The target is an RNA-binding S4 domain-containing protein from an unclassified Catenovulum, possibly just one domain of it: MNIIVIKQQPIELYKLLKLEALVYGGGEAKMVIADGLVKLNGRTETQKRKKILAGDIIEFNGESFQVELAPDTELTADDLAEVERIKQLRQIEPAEPTTQTAKKPKRRPIQF

The starting binder is a 125-residue nanobody: QVQLVESGGGVVQPGRSLRLSCAASGSIFRIFKMGWYRQAPGKQRELVASIIIRSGRTNYADSVKGRFTISRDNSKNTMYLQMNSLKPEDTAVYYCYANTFGYGGGRKAEGADYWGQGTQVTVSS

Folding the sequences together gives this model.
């Protein structure tokens, strides 16, 4: 397991691949994501701007990367709020381990 | 279209060191990862160490951590495995491995695995 240390969160998936030198540049990062060659937390991810947080696991080309936040990182108030919002949205998103991408979050069904 | 040639194997006593070399040639620009695998008689081939070429990130099997070091010399397209404090359990055929990945000139993702012929390492008194 490789460790990716980030100094800010959230961070967009394509920028992370570029910053970690896993691709030759931003163009290749966008292509590998769009082509379904990247998994996020066990699911194929095709959104290049998908937000990545500490604790996420990224898989690419037979390698796994666990994302960790650098010690003593100071996040802005806006970033902290966005991180919390993303965590809350992830709690309601249905899990589909066999799909290529995460589906849209389901709205809470109206009881009948 | 990657060729891998290993060297540096041999017979050594426990506690001694060896350095394996793997020279890569051909379409080496596309190499994403290189590494060493080993296979002892009657066992499956297992990863020993790997390096992601562009990032320099390394991974090691738990059984070799602290004893083995993978490295490379970009000017010679050569990967090394420094094996220190060798144990009888390290006896195996060691294979150089490379994985390619890239989008060449087209918009098609391409990749392949390549293996060397192997070099024998024997650790015995």
């Amino acid at each position: 397991m490789n460790i990716i240390v980030i100094k800010q969160q959230p961070i967009e998936l394509y920028k992370l691949l570029k910053l970690e030198a896993l691709v030759y540049g931003g163009g290749e990062a966008k292509m590998v994501i769009a082509d379904g060659l990247v998994k996020l937390n066990g699911r194929t991810e095709t959104q290049k701007r998908k937000k990545i947080l500490a604790g996420d696991i990224i898989e690419f080309n037979g390698e796994s990367f666990q994302v960790e936040l650098a010690p003593d990182t100071e996040l802005t108030a806006d970033d902290l709020a966005e991180v919390e919002r993303i965590k809350q949205l992830r709690q309601i998103e249905p899990a589909e381990p066999t799909t290529q991408t995460a589906k849209k979050p389901k709205r809470r069904p109206i009881q009948f | 279209q990657v060729q891998l040639v290993e060297s540096g194997g041999g017979v050594v006593q426990p506690g001694r060191s060896l350095r394996l070399s793997c020279a890569a040639s051909g379409s080496i620009f596309r190499i994403f990862k290189m590494g060493w695998y080993r296979q002892a008689p009657g066992k499956q081939r297992e990863l020993v160490a790997s390096i992601i070429i562009r990032s320099g990130r390394t991974n090691y099997a738990d059984s070799v951590k602290g004893r083995f070091t993978i490295s490379r010399d970009n000017s010679k397209n050569t990967m090394y495995l420094q094996m220190n404090s060798l144990k009888p359990e390290d006896t195996a055929v060691y294979y150089c491995y490379a994985n390619t990945f890239g989008y060449g000139g087209g918009r098609k993702a391409e990749g392949a695995d390549y293996w060397g012929q192997g070099t024998q390492v024997t650790v015995s008194s």

The site includes the target's helical Glu20, Glu28, Met31, Val32 and Asp35, strand residues Asn2, Phe60, Glu63 and Phe65, and loop residues Val23, Tyr24, Leu37 and Asn61. All structures and binding effects here are computed, not measured. Numbering is sequential along each chain, without an antibody scheme. Every mutation is made in the binder, on the best design so far, called the baseline.

Is the Lys33→Ser mutant predicted to improve on the baseline?

Result: No, it is a large step backward. Lys33, in CDR1, forms a salt bridge with target Glu63. Serine is short and uncharged, and the mutant has no reliable docked position, which suggests that the bridge anchors the complex.

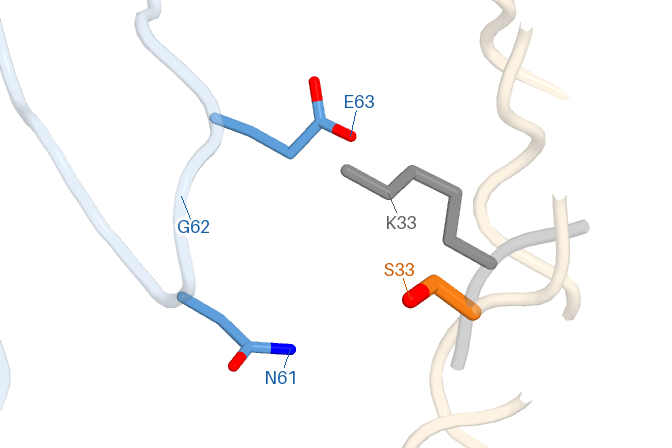
Lys33→Ser near target Asn61, Gly62 and Glu63, with the old side chain gray, the new one orange and the target blue, as in every close-up. Here and below, any dashes link polar atoms that lie close in one sampled model; only those that persist from model to model count as bonds in the text.

What does Phe29→Tyr do to predicted affinity?

Result: It lowers it sharply. Phe29, in CDR1, rests against target Tyr24 and hydrogen-bonds to it through the backbone. Tyrosine adds only a hydroxyl, yet no convincing complex emerges. The old contacts do not explain why.

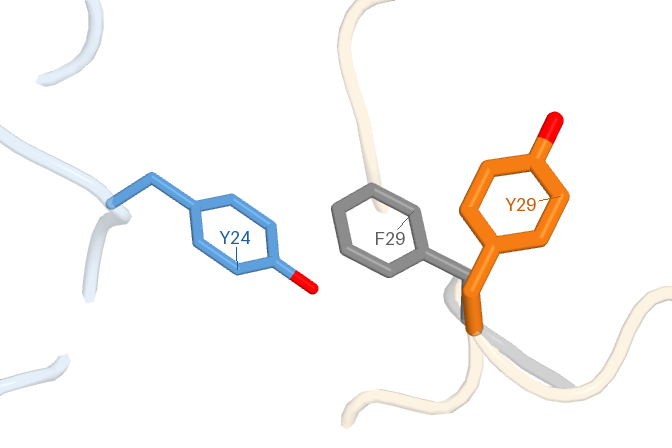
Phe29→Tyr beside target Tyr24, overlaid on the earlier pose.

Does Lys33→Pro improve modelled binding?

Result: No, it is far worse, and the docking is uncertain. Like serine, proline cannot pair with target Glu63, and its ring may also strain the backbone.

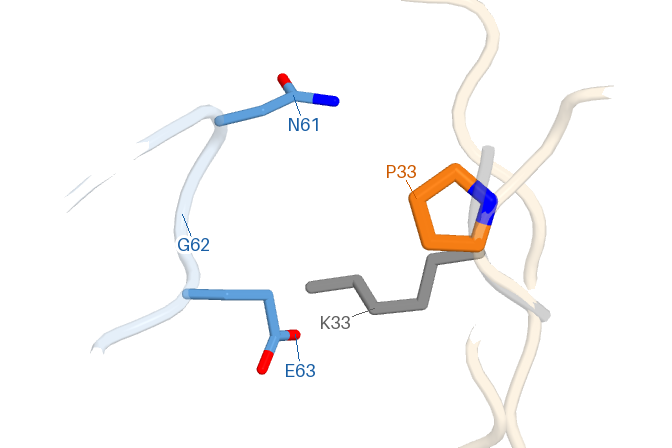
Lys33→Pro near target Asn61, Gly62 and Glu63, overlaid on the earlier pose.

Is Ile52→Thr expected to beat the baseline?

Result: No, it falls far behind. Ile52, in CDR2, lies against target Glu63 and Phe65. Threonine is smaller and more polar, probably a poor cover for the phenyl ring, and the binder finds no dependable placement.

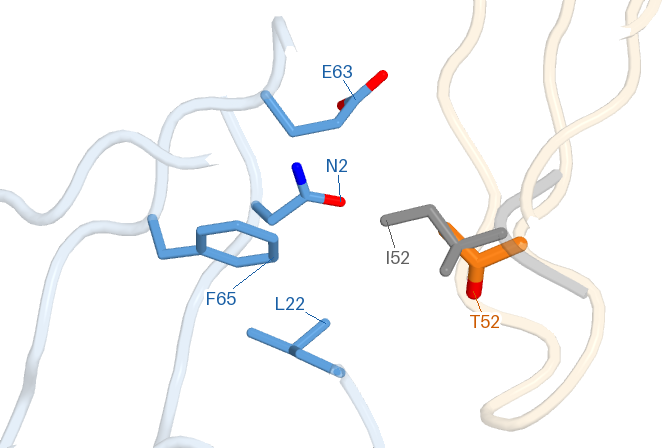
Ile52→Thr near target Asn2, Leu22, Glu63 and Phe65, overlaid on the earlier pose.

How does Gly111→Ser affect computed affinity?

Result: It raises it. Gly111, in CDR3, has no lasting contact with the target, whereas serine hydrogen-bonds to target Asn61. That added bond plausibly explains the gain. This mutant becomes the baseline.

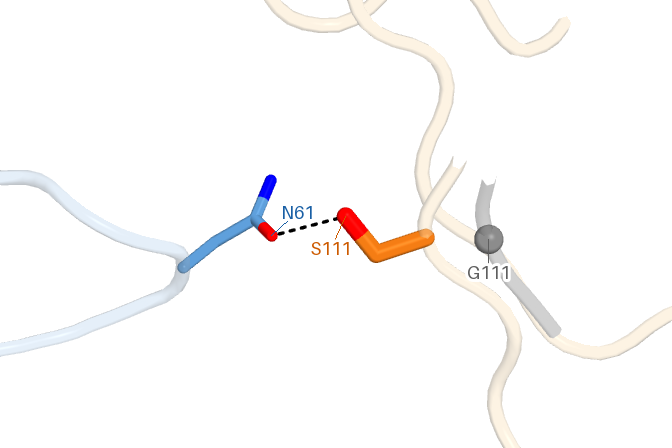
Gly111→Ser beside target Asn61.

Is Asn59→Thr + Gly102→Lys a predicted improvement?

Result: No, it is a major setback. In CDR2, threonine preserves Asn59's hydrogen bond to target Asn2. In CDR3, Gly102 grazes target Glu28, but lysine finds no stable partner despite its complementary charge. Binder Phe32 and Tyr103 gain packing, while Arg54 loses its packing on target Val23, and Phe101 comes off target Val32 and Leu37. The lost hydrophobic contacts may be the cost, though neither mutation can be singled out.

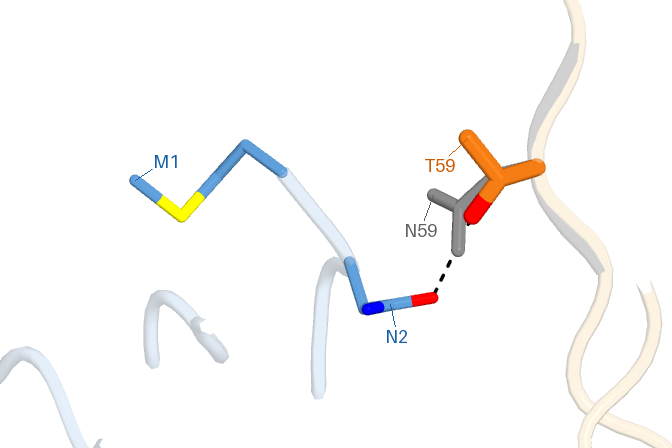
Asn59→Thr near target Met1 and Asn2, with the old binder overlaid on the new pose.

Should Ile52→Asn bind better than the baseline?

Result: No, it is predicted to be much weaker. Asparagine gives up the packing on target Glu63 and Phe65 and only brushes Ala21 and Leu22. A new salt bridge from binder Arg54 to target Glu28 does not compensate. As with threonine, a polar side chain seems ill suited here.

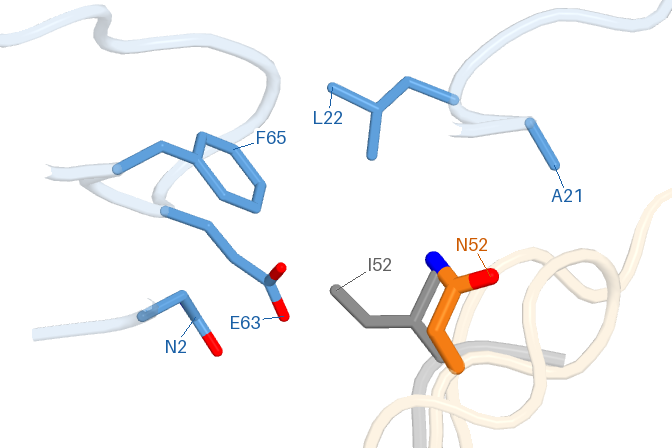
Ile52→Asn among target Asn2, Ala21, Leu22, Glu63 and Phe65.

What does Arg54→Met + Ser111→Leu do to expected affinity?

Result: It lowers it. Methionine retains CDR2 Arg54's packing on target Ala21, Val23 and Tyr24, but not its hydrogen bonds to Tyr24 and the Leu22 backbone. Leucine touches target Asn61 without serine's hydrogen bond. The binder shifts, gaining contacts through Arg30 and Tyr103 but losing Phe29's bond to target Tyr24 and Phe101's packing on Asn61. Both mutations remove polar bonds, so either could be responsible.

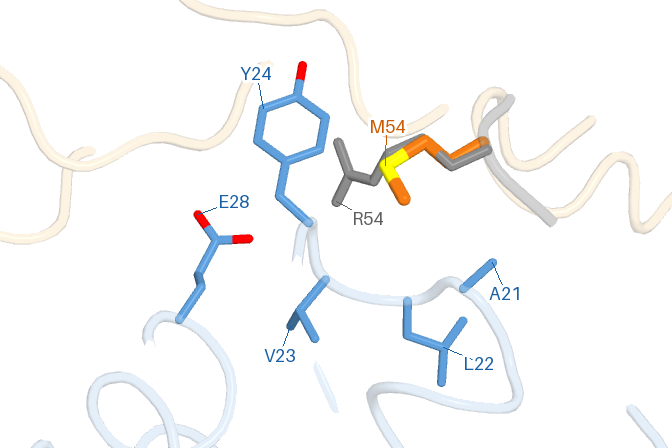
Arg54→Met near target Ala21, Leu22, Val23, Tyr24 and Glu28.

Does Lys108→Pro + Ala112→Leu improve predicted binding?

Result: Yes, it does. Neither CDR3 position contacts the target consistently, before or after, although binder Arg107 now packs against target Asp35. Proline might stiffen the loop usefully, but the contacts do not settle the cause. Both mutations join the baseline.

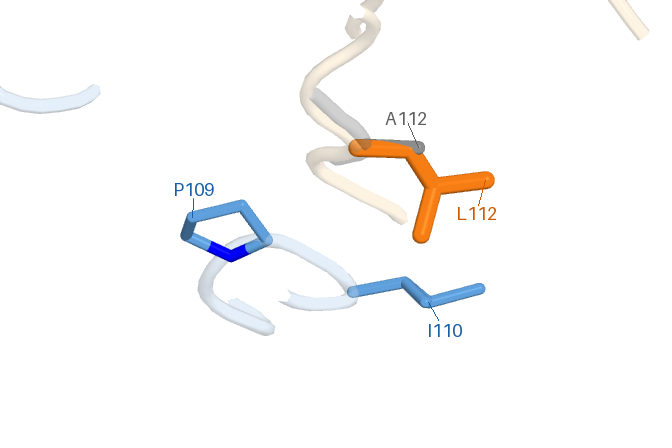
Ala112→Leu near target Pro109 and Ile110, with the old binder overlaid on the new pose.

Is the Arg30→Val + Lys33→His mutant modelled as an advance?

Result: No, it is far worse, with no trustworthy binding mode. Arg30, in CDR1, only skims target Tyr24, while Lys33 packs and pairs with Glu63. Histidine is shorter and mostly neutral, so the earlier mutants at 33 make it the likelier cause, though valine may contribute.

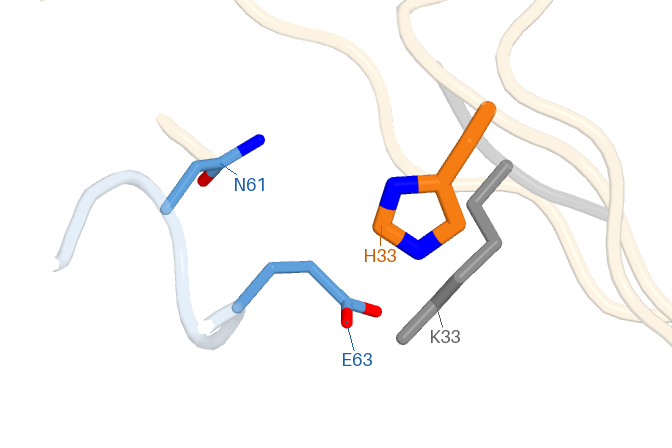
Lys33→His near target Asn61 and Glu63.

What happens to computed affinity with Arg54→His + Ser111→Gly?

Result: It drops steeply, and the complex is poorly defined. In the baseline, Arg54 bonds to the backbone of target Val23 and leans on Tyr24. Histidine may lack the reach, and glycine removes the hydroxyl that bonds to target Asn61. The two effects cannot be separated.

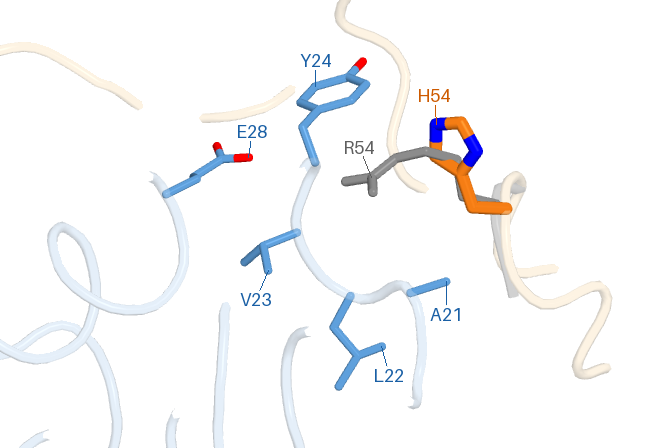
Arg54→His near target Ala21, Leu22, Val23, Tyr24 and Glu28, overlaid on the earlier pose.

Is Arg30→Ser + Arg54→Lys an improvement in predicted binding?

Result: No, it is a large step backward. Serine, like Arg30, scarcely meets target Tyr24. Lysine packs on target Ala21, Val23 and Tyr24 but lacks the bond to the Val23 backbone. Charge alone apparently does not replace arginine's hydrogen-bonding head, although Arg54 is never changed on its own.

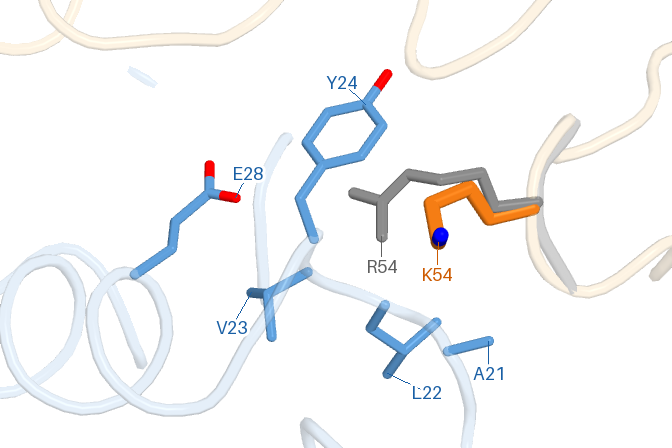
Arg54→Lys near target Ala21, Leu22, Val23, Tyr24 and Glu28.

Is Ile52→Leu predicted to outdo the baseline?

Result: No, they are roughly equal. Leucine covers target Glu63 and Phe65 as isoleucine does. Set beside threonine and asparagine, this suggests that nonpolar bulk matters more than the exact branching. The baseline keeps Ile52.

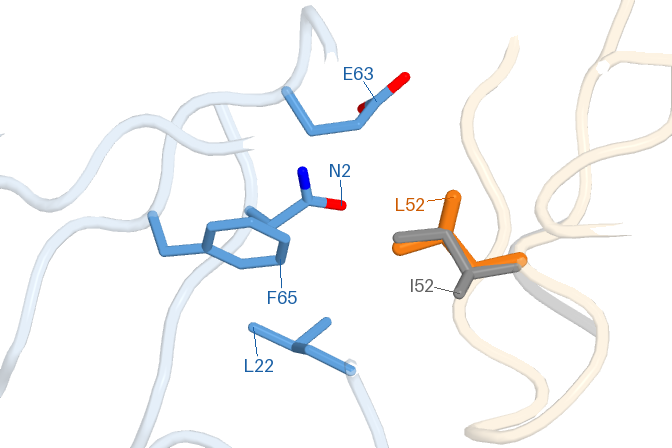
Ile52→Leu near target Asn2, Leu22, Glu63 and Phe65.

What does Lys33→Arg + Ser55→Ala do to modelled affinity?

Result: It raises it. Arginine keeps the packing and salt bridge with target Glu63 and adds a hydrogen bond to the Asn61 backbone. In CDR2, alanine grazes target Glu20 and Ala21 much as serine does, and now Leu22 as well. CDR3 also engages the target's tail: binder Phe101 meets target Pro105, binder Leu112 meets target Arg108, and binder Asp113 forms a salt bridge with target Arg107. Arginine's extra bond is an appealing explanation, but the credit belongs to the pair, and both are carried forward.

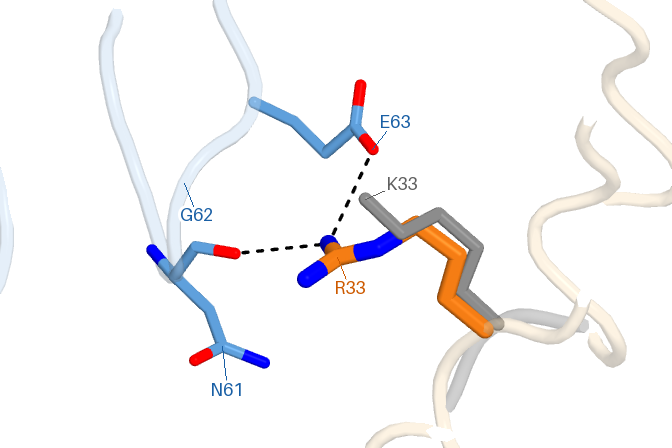
Lys33→Arg near target Asn61, Gly62 and Glu63.

Does Asp113→Thr + Tyr114→Glu improve expected binding?

Result: No, it is much worse, and no clear docking survives. At the end of CDR3, threonine removes the charge that pairs with target Arg107, while glutamate replaces a ring that lightly touches target Arg108. Moving the negative charge one place along does not seem to substitute, though losing the ring could also matter.

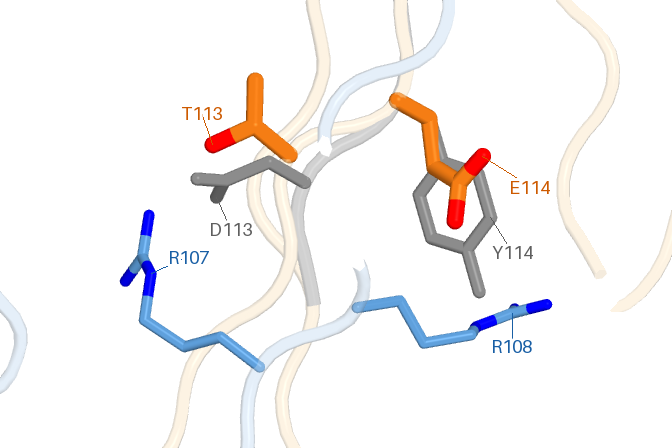
Asp113→Thr + Tyr114→Glu near target Arg107 and Arg108, overlaid on the earlier pose.

Is the Tyr103→Asp mutant predicted to surpass the baseline?

Result: No, it falls far short. Tyr103, in CDR3, lies along the target helix at Glu28, Met31, Val32 and Asp35, hydrogen-bonding to Asp35 and the Met31 backbone. Aspartate keeps only a faint touch on Met31, and the acidic neighbors probably repel it. Binder Arg107 also loses its salt bridge to target Asp35, and Phe101 leaves target Pro105.

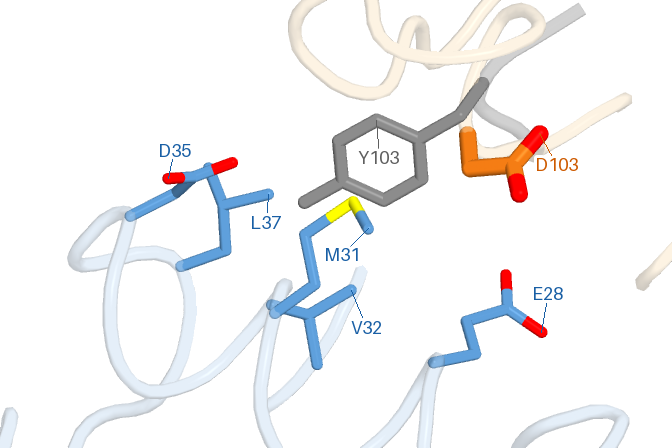
Tyr103→Asp near target Glu28, Met31, Val32, Asp35 and Leu37.

How does Phe101→Tyr change predicted affinity?

Result: It lowers it greatly. Phe101, in CDR3, nestles among target Val32, Leu37, Phe60, Asn61 and Pro105. Tyrosine keeps all but Pro105 and hydrogen-bonds to Glu28. However, binder Tyr103 and Arg107 both lose their bonds to target Asp35, despite a new one from the Gly104 backbone. Accommodating the hydroxyl probably disturbs the loop's fit.

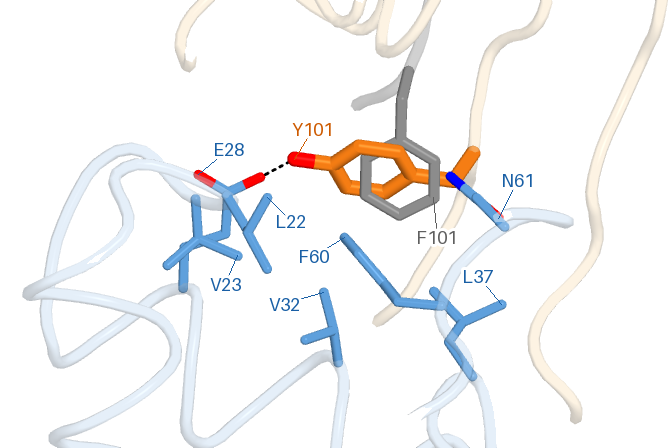
Phe101→Tyr among target Leu22, Val23, Glu28, Val32, Leu37, Phe60 and Asn61.

The best design carries Lys33→Arg + Ser55→Ala + Lys108→Pro + Gly111→Ser + Ala112→Leu. It is predicted to bind far better than the start, with a confidently modelled interface. Its sequence is: QVQLVESGGGVVQPGRSLRLSCAASGSIFRIFRMGWYRQAPGKQRELVASIIIRAGRTNYADSVKGRFTISRDNSKNTMYLQMNSLKPEDTAVYYCYANTFGYGGGRPAESLDYWGQGTQVTVSS

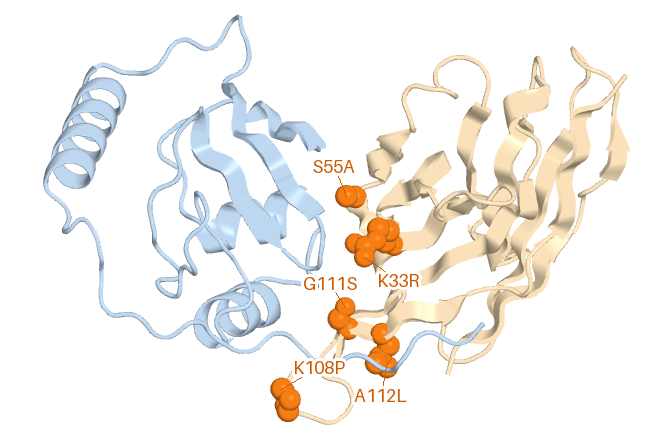
The final complex, with the target pale blue, the binder pale orange and side chains that differ from the start as orange spheres.

For this target, the predictions favor a long, positive side chain at binder position 33 facing Glu63, with arginine in the best design, and isoleucine or leucine at 52 against Phe65. Along the target's Val23 and Tyr24 they favor keeping Phe29 and, less certainly, Arg54. In CDR3 they favor phenylalanine at 101 for the hydrophobic patch, tyrosine at 103 for the helix and serine at 111 for Asn61. Binder Arg107 pairs with target Asp35, and binder Asp113 with target Arg107, although neither is tested alone.

The predictions disfavor short or neutral residues at 33, polar ones at 52, an acid at 103 and an added ring hydroxyl at 29 or 101. They tend to reward a new hydrogen bond when the existing contacts survive around it.